The starting design was a nanobody, modelled with its CDR2 lying across strands and loops of the target, a bacterial SAM-dependent methyltransferase, and with CDR1 and CDR3 alongside. All structures and outcomes here were computed by prediction, and none was confirmed by experiment.

Target sequence: MSGAPEEGTETLDELRAYDLKILQQRDGYRFSLDPLLLCAFSCLTEGGRGIDLGTGSGIIPLVLARRCPGSTFVGVEFQERMAHLAERNVHLNGLAERIAILREDVLGLRRRFPVSSFDLVLSNPPYRRRGTGKISPRAGRDDARHESTATLADFLESAKYLVKTTGRICFIYHPARLPELMAHAASLKLACLRLRLVHGTRTAPARMAMVEFAKGRRGDLEVLPPLVVRNDDYTYSAEVAELLGEYGPEGGYSTSEQ

Starting nanobody sequence: QVQLQESGGGLVQAGGSLRLSCAASGQTSRILMAGWFRQAPGKEREFVALIIIRLGVTYYADSVQGRFTISRDNAETTVYLQMNSLKPEDTAVYYCAAGLKPASLSDERNKYWGQGTQVTVSS

Predicted complex (target, then binder):
């Protein structure tokens, strides 16, 4: 399995804070800061089992495998090209005994796994405008014809099926869709335990929301202090700078924050 | 193509043990996960156990947790189900199934099944 980027169509990037090398499409989907924020927001017990719904290049499992020694992960990706890229990234980083990539629609996961299989279910689902069929810029233009029909609701329903009663579901998504997400979570009898909003700057409206759900229990929602990405002088906030380590913002991160 | 052959079924008294084997042939390097399902007369096929081959990570139905163990050989071509403390309700035809990595376009995930092996547990 080739670890070298395909000339003209791929790049090889580094996340030195995590000792990772990541193959990415040059002109297609490139990961943003959002996956890294979701990993930091997520709770995984040592030795736990995680699954990432819509794993793209595999960035979430890769980061979590570094952060959580002794844990294992499944990355799920519907698009064949992206699933192969994710598998190449797993092998490139020597993580093939910790991460499995499954090419599958989230709608099909109940045929692959028994109910309540995972300690942690994560997703940074593709962004779609309601009822238009248009794909958000983060989903990549080249793959619009081959996208799954799975909705935000389908992602959450699959997450409920997969998560253990002792486990957690962690999503990052657009704040505009929070009423829909919360209504569907309520209809599925999922408790919402934590909410954290992400703001580009202190005065900007929230651009992303991170939410934690659980099944089989009750709990009051805790709205966490906001995560602010940049200070007023546009340097990274202390929290984000620590998360990124020696990587500056000049790479793929700047495009996702708008 | 992958072909799966189960063996090791039989008649056993309650409290006893039995070991099932599922030997894979053909393009076995493509197998991502393998598992066991069972079907009792008049009932729907139900999940028993699953292993993600390369990870060694296992999953079990609640009804068999702690009594059954799924494993694989070092060559990753044979999957085993060790069944201990057997109960009459474990009586069923046991089927091996395999899924490939990454799954081919448009194909059903558990499209490779064995023919089944009978396990009968007498009371």
């Amino acid at each position: 399995m080739s670890g070298a980027p395909e000339e003209g169509t791929e790049t090889l990037d580094e996340l030195r804070a995590y000792d990772l090398k990541i193959l990415q499409q040059r002109d297609g989907y490139r990961f943003s800061l959002d996956p890294l924020l979701l990993c930091a927001f997520s709770c995984l017990t040592e030795g736990g089992r995680g699954i990432d719904l819509g794993t793209g290049s595999g960035i979430i499992p890769l980061v979590l495998a570094r952060r959580c020694p002794g844990s294992t992960f499944v990355g799920v990706e519907f698009q064949e090209r992206m699933a192969h890229l994710a598998e190449r990234n797993v092998h490139l980083n020597g993580l093939a005994e910790r991460i499995a990539i499954l090419r599958e629609d989230v709608l099909g996961l109940r045929r692959r796994f028994p109910v309540s299989s995972f300690d942690l279910v994560l997703s940074n689902p593709p962004y779609r405008r309601r009822g238009t069929g248009k794909i958000s810029p983060r989903a990549g233009r080249d793959d619009a014809r081959h996208e799954s029909t799975a909705t935000l609701a389908d992602f959450l329903e699959s997450a409920k099926y997969l998560v253990k009663t002792t486990g957690r579901i962690c999503f990052i998504y657009h704040p505009a869709r929070l009423p829909e997400l919360m209504a569907h979570a309520a209809s599925l009898k999922l408790a919402c335990l934590r909410l954290r909003l992400v703001h580009g700057t202190r005065t900007a409206p929230a651009r992303m929301a991170m939410v934690e759900f659980a099944k089989g229990r009750r709990g009051d929602l805790e709205v966490l202090p906001p995560l602010v990405v940049r200070n007023d002088d546009y340097t990274y906030s202390a929290e984000v700078a620590e998360l990124l380590g020696e990587y500056g913002p000049e790479g793929g991160y700047s495009t996702s924050e708008q | 193509q992958v072909q799966l052959q189960e063996s090791g079924g039989g008649l056993v008294q309650a409290g006893g043990s039995l070991r099932l084997s599922c030997a894979a042939s053909g393009q076995t390097s493509r197998i991502l996960m393998a598992g066991w399902f069972r079907q009792a007369p008049g009932k729907e096929r139900e999940f028993v156990a699953l292993i993600i081959i390369r990870l060694g990570v296992t999953y079990y139905a609640d009804s068999v947790q702690g009594r059954f163990t799924i494993s694989r050989d070092n060559a990753e071509t044979t999957v085993y189900l060790q069944m201990n403390s057997l109960k009459p309700e474990d009586t069923a035809v046991y089927y091996c199934a395999a899924g490939l990595k990454p799954a081919s376009l448009s194909d059903e995930r558990n499209k490779y099944w064995g023919q089944g092996t009978q396990v009968t547990v007498s009371s």

Residues are numbered sequentially along each chain, without an antibody numbering scheme. Binder M33, F47, L50 and Y59 gathered around target F113 and P114, while binder L32 touched target L102. In CDR2, R54 and L55 lay against the target's E97–A100 stretch, and V57 and T58 met target R49. In CDR3, L105 rested on target E80 and R103, and R109 sat near the like charges of target R111 and R112. This design was the first template, meaning the best design so far, against which each trial was compared.

Trial 1 combined L55I in CDR2 with K101R in CDR3 and scored far below the template. Binder L55 had rested on target E97 through A100, and K101 had grazed target E87. Both mutations were conservative, yet the model found no reliable pose, and the old contacts did not explain why.

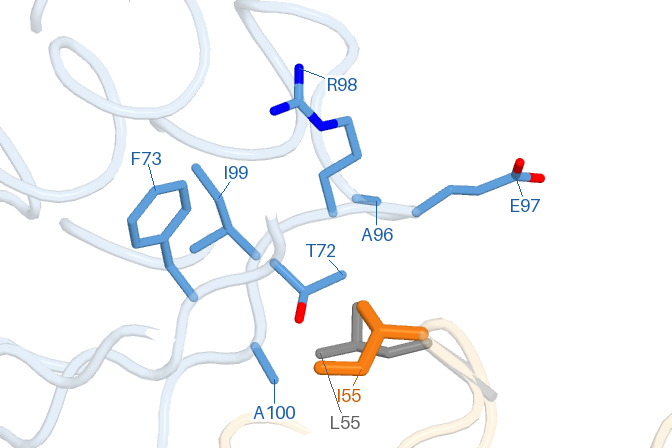
L55I beside target T72, F73 and A96–A100, with the old side chain gray, the new one orange and target residues blue. Throughout, dashed lines are the polar contacts of just the one model drawn; some don't hold up in repeat predictions, and the text doesn't count them.

In trial 2, Y59G, G99Q and A103S were predicted to diminish binding sharply. Binder Y59 had covered target R49, F113, P114, S117 and F118, whereas G99 only brushed target R112 and A103 had no steady partner. Losing the aromatic ring may have left that largely nonpolar patch uncovered, though the uncertain pose could not confirm this.

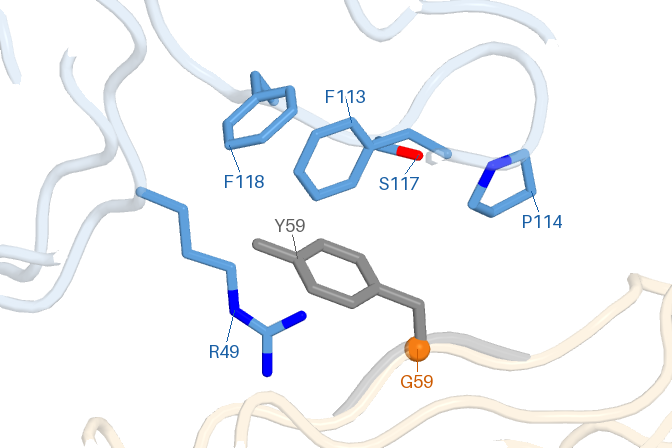
Y59G, overlaid on the template's pose, with target R49, F113, P114, S117 and F118.

Trial 3, with Y59A, P102V and A103K, was also far less likely to bind, by the model, and could not be placed with confidence. Binder P102 had only skimmed target E87 and R103. Alanine cannot span the surface a tyrosine covers, but the CDR3 mutations may have contributed too.

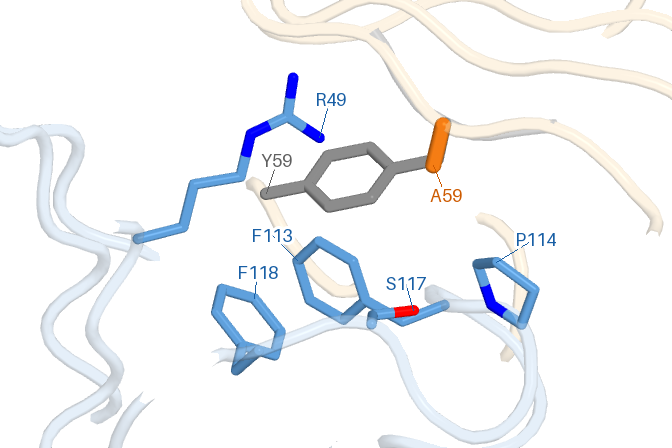
Y59A, overlaid on the template's pose, with target R49, F113, P114, S117 and F118.

Trial 4 paired R54Y and V57S in CDR2 and scored far below the template. Binder R54 had lain against target E97, and V57 against target R49 and T72. No dependable pose emerged. Removing a positive charge beside an acidic residue was a possible cause, although neither mutation was tested alone.

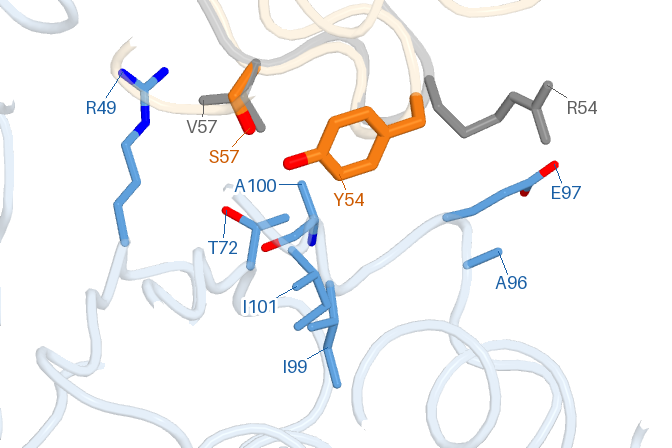
R54Y and V57S, overlaid on the template's pose, with target R49, T72, A96, E97 and I99–I101.

Trial 5 made P102L and S106D in CDR3, which were predicted to boost binding. The new leucine reached target A83, while D106 gave up the serine's faint contact with target R103. Elsewhere, binder K101 gained a backbone-to-backbone hydrogen bond with target R103, and binder L105 settled on target F78. Releasing the proline's constraint may have let the loop fit the target strand better. Both mutations entered the template.

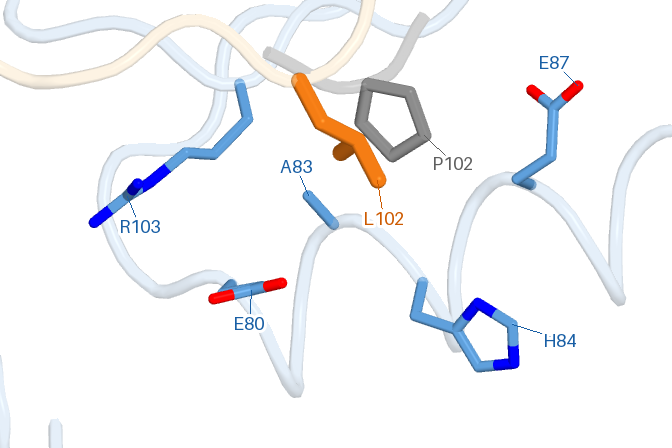
P102L with target E80, A83, H84, E87 and R103.

With L55P and K101S, trial 6 scored far below the new template and had no reliable pose. Binder K101 had by now formed a salt bridge with target E87, which serine could not make. Proline also risked distorting CDR2 where L55 met target E97 through A100.

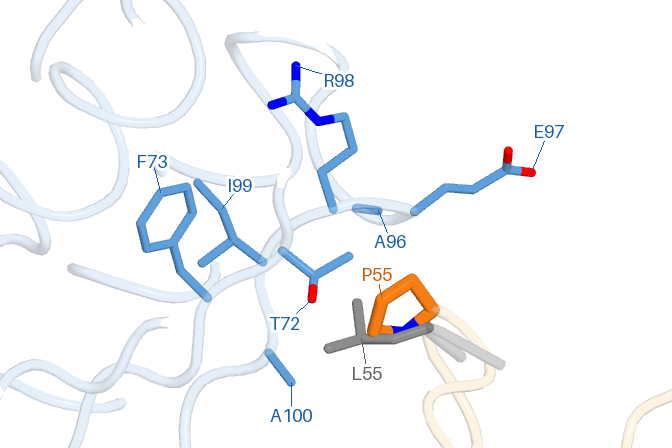
L55P, overlaid on the template's pose, with target T72, F73 and A96–A100.

In trial 7, M33F in CDR1 and R54L in CDR2 left the nanobody much less likely to bind, by the model. Binder R54 had formed a salt bridge with target E87 and hydrogen bonds to the backbone of target A96 and I99. Leucine, lacking both charge and side-chain donors, merely grazed target A96 and E97. Binder F33 kept the methionine's contact with target R112 but lost F113, and the backbone bond from binder K101 to target R103 disappeared. Either mutation could have been responsible.

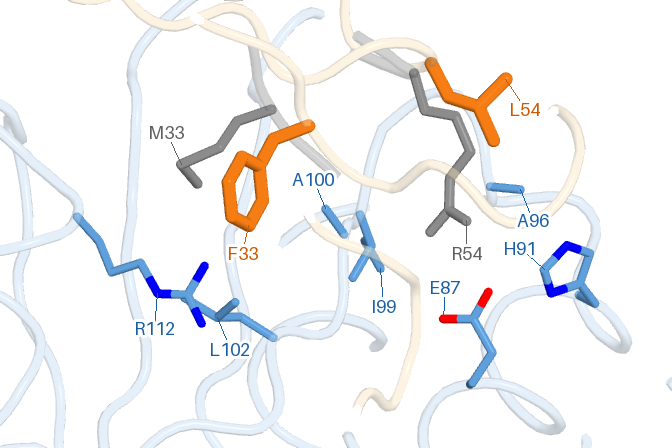
R54L and M33F with target E87, H91, A96, I99, A100, L102 and R112.

Trial 8 introduced T58W, L102K and R109W, and predicted binding fell steeply. Binder T58 had made a backbone hydrogen bond to target R49, L102 had rested on target A83, and R109 had hardly reached target R111. The added bulk or the new charge may have fitted poorly, but without a trustworthy pose the cause stayed open.

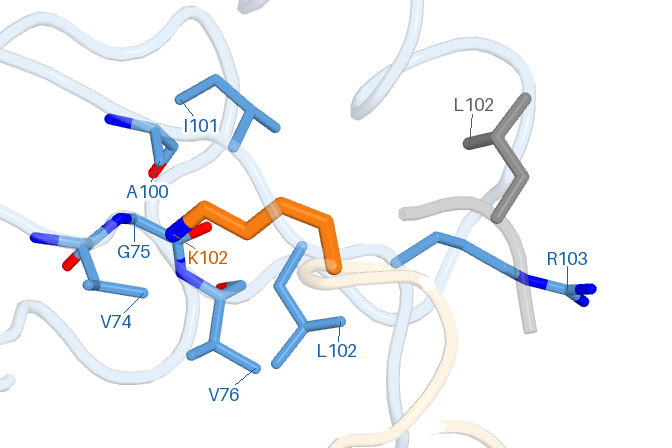
L102K, overlaid on the template's pose, with target V74–V76 and A100–R103.

L55F and A103F, in trial 9, scored far below the template, again with an uncertain pose. Binder L55 had fitted against target E97 through A100, and the backbone of binder A103 had bonded to target R103. Aromatic rings may have been too large for one or both sites.

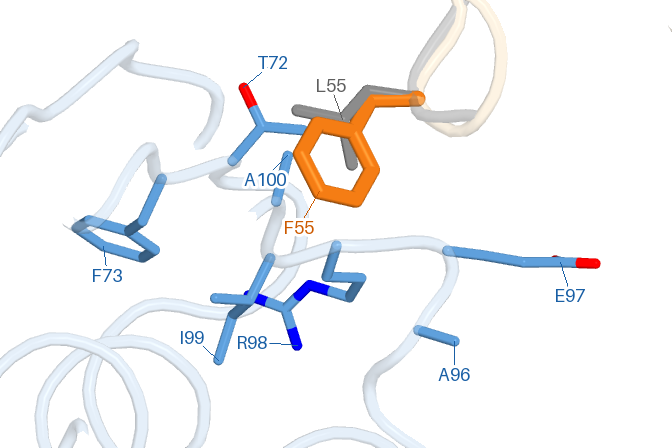
L55F, overlaid on the template's pose, with target T72, F73 and A96–A100.

Trial 10 combined L50G in CDR2 with A103I in CDR3 and was predicted to diminish binding greatly. Binder I103 retained the backbone hydrogen bond to target R103, but G50 lost the leucine's contact with target F113. This suggested that nonpolar cover of F113 mattered, though a cost from the isoleucine could not be excluded.

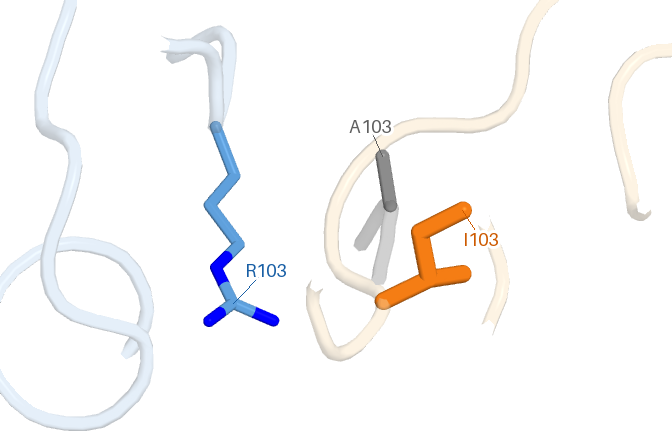
A103I with target R103, the template overlaid on the variant's pose.

The model judged trial 11, carrying Y59M, A103K and S104D, far less likely to bind and gave it no firm pose. Binder Y59 had lain on target P114 and S117, while A103 and, faintly, S104 met target R103. Methionine may have been a poor substitute for a flat ring, and the lysine may have been repelled by that arginine.

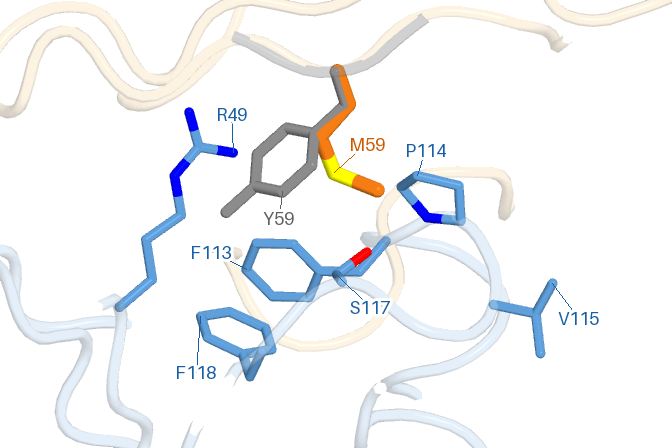
Y59M, overlaid on the template's pose, with target R49, F113–V115, S117 and F118.

Trial 12 made V57S in CDR2 and L105V in CDR3 and scored above the template. Binder S57 exchanged the valine's packing on target R49 and T72 for a hydrogen bond to T72, a natural partner for a small hydroxyl. Binder V105 kept target F78 and added R103, although binder R54 stopped packing against target A96. Both mutations were carried forward. The result also pointed to R54Y as the likelier liability in trial 4.

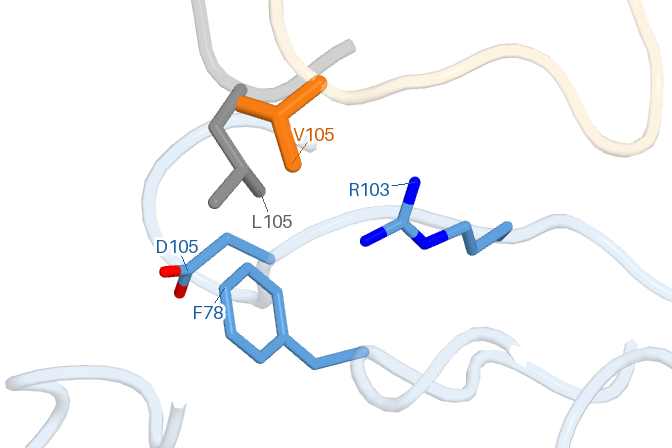
L105V with target F78, R103 and D105.

In trial 13, T58P and K101D were predicted to diminish binding. Binder P58 preserved the backbone hydrogen bond to target R49. Binder D101, however, lost both the salt bridge to target E87 and the backbone bond to target R103, and only brushed target I101, plausibly because the two acids repelled each other. Binder R54 picked up contacts with target E87 and A96, but binder L50 left target F113 and binder S57 lost its bond to target T72.

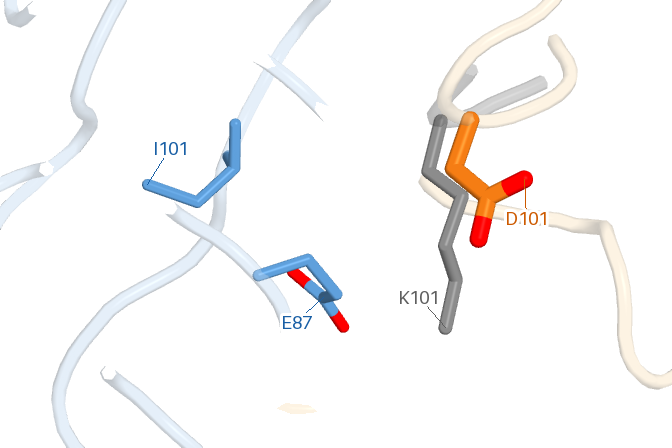
K101D with target E87 and I101.

Trial 14, with I52T in CDR2 and N110D in CDR3, scored far below the template and yielded no reliable pose. Binder I52 had lightly touched target V74, A100 and F113, and N110 had no steady partner. A polar threonine may have suited that nonpolar spot poorly, but such light contacts hardly explained so large a drop.

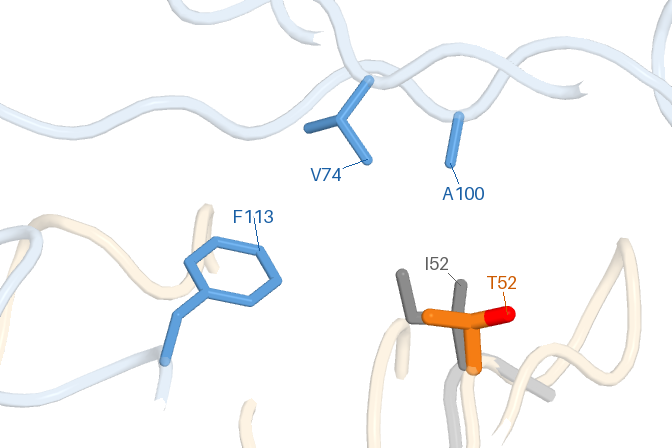
I52T, overlaid on the template's pose, with target V74, A100 and F113.

S57T and S104I made trial 15 much less likely to bind, by the model. Binder S57 had hydrogen-bonded to target T72, and S104 had skimmed target R103. Threonine keeps the hydroxyl, and the similarly branched valine had been accommodated earlier, so simple crowding was not an obvious cause. The unresolved pose offered no explanation.

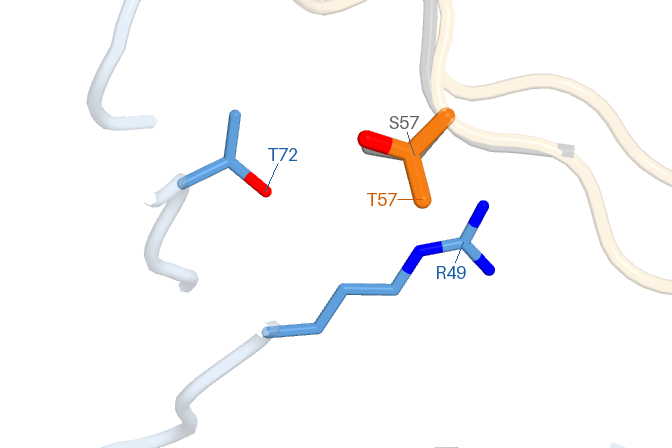
S57T, overlaid on the template's pose, with target R49 and T72.

Trial 16 combined L55I in CDR2 with L102G and D107G in CDR3 and was predicted to boost binding. Binder I55 kept target E97 through A100 and also reached T72, while binder R54 regained its packing on target A96. Binder G102 surrendered the leucine's contacts with target A83, H84 and E87 and only grazed R103, and position 107 remained without a steady partner. The glycines may have let CDR3 relax, and leucine's packing at 102 was evidently dispensable. All three were kept. This made K101R the likelier problem in trial 1, albeit in a different template.

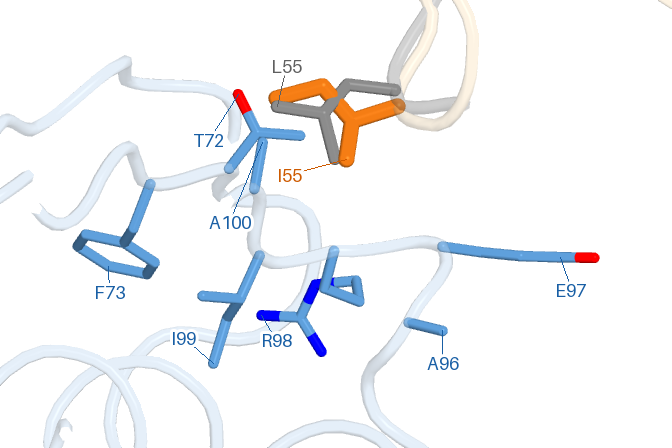
L55I with target T72, F73 and A96–A100.

Trial 17 made D106N and N110Y in CDR3 and scored far below the template, with no dependable pose. Binder D106 had been loosely associated with target R103, and N110 with target E104 and R112. Removing an acid near arginine or adding a bulky ring could have hurt, but these faint contacts did not settle the matter.

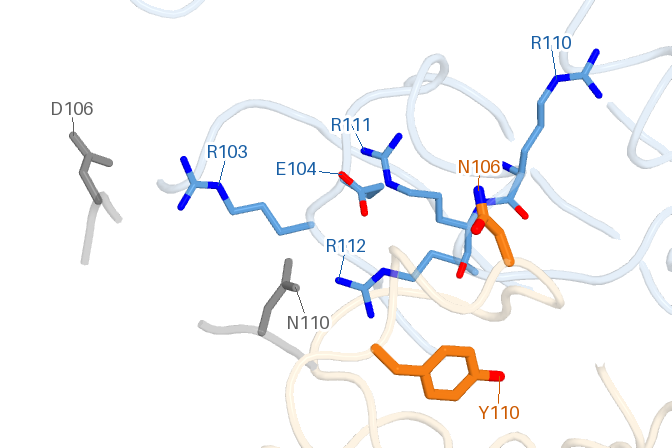
D106N and N110Y, overlaid on the template's pose, with target R103, E104 and R110–R112.

The best design overall came from trial 16. It carried L55I, V57S, P102G, L105V, S106D and D107G, scored far above the starting design and had a confidently predicted interface.

Final nanobody sequence: QVQLQESGGGLVQAGGSLRLSCAASGQTSRILMAGWFRQAPGKEREFVALIIIRIGSTYYADSVQGRFTISRDNAETTVYLQMNSLKPEDTAVYYCAAGLKGASVDGERNKYWGQGTQVTVSS

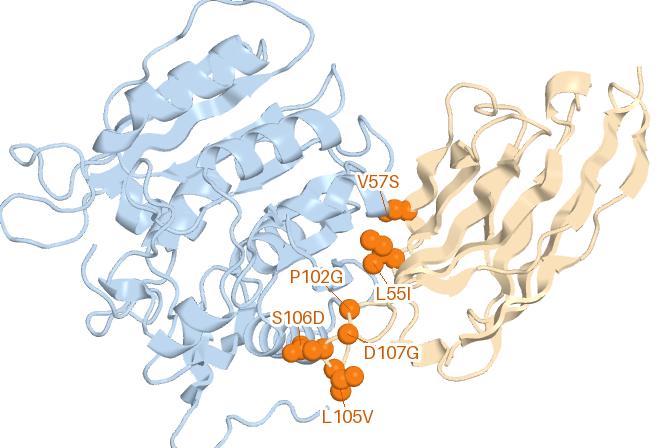
The final complex, with the target pale blue, the binder pale orange and side chains that differ from the start as orange spheres.

For this target, the predictions favored an interface centered on CDR2. Binder R54 supplied a positive charge for target E87 and a hydrogen bond to the backbone of target A96. A branched aliphatic residue at binder 55 covered target E97 through A100, and serine at binder 57 bonded to target T72. Nonpolar binder M33, L50 and I52 surrounded target F113, with framework F47 on target P114 and binder Y59 against target R49 and S117. Backbone hydrogen bonds did much of the rest, linking binder T58 to target R49, binder L100 to target R112, and binder K101 and A103 to target R103. The favored CDR3 kept lysine at 101, with small residues at 102 and 103.

The predictions disfavored variants that replaced binder R54, Y59 or K101, put proline or phenylalanine at 55, enlarged A103, or reduced the nonpolar side chains facing target F113. Because every trial changed several residues together, these preferences remained inferences rather than isolated effects.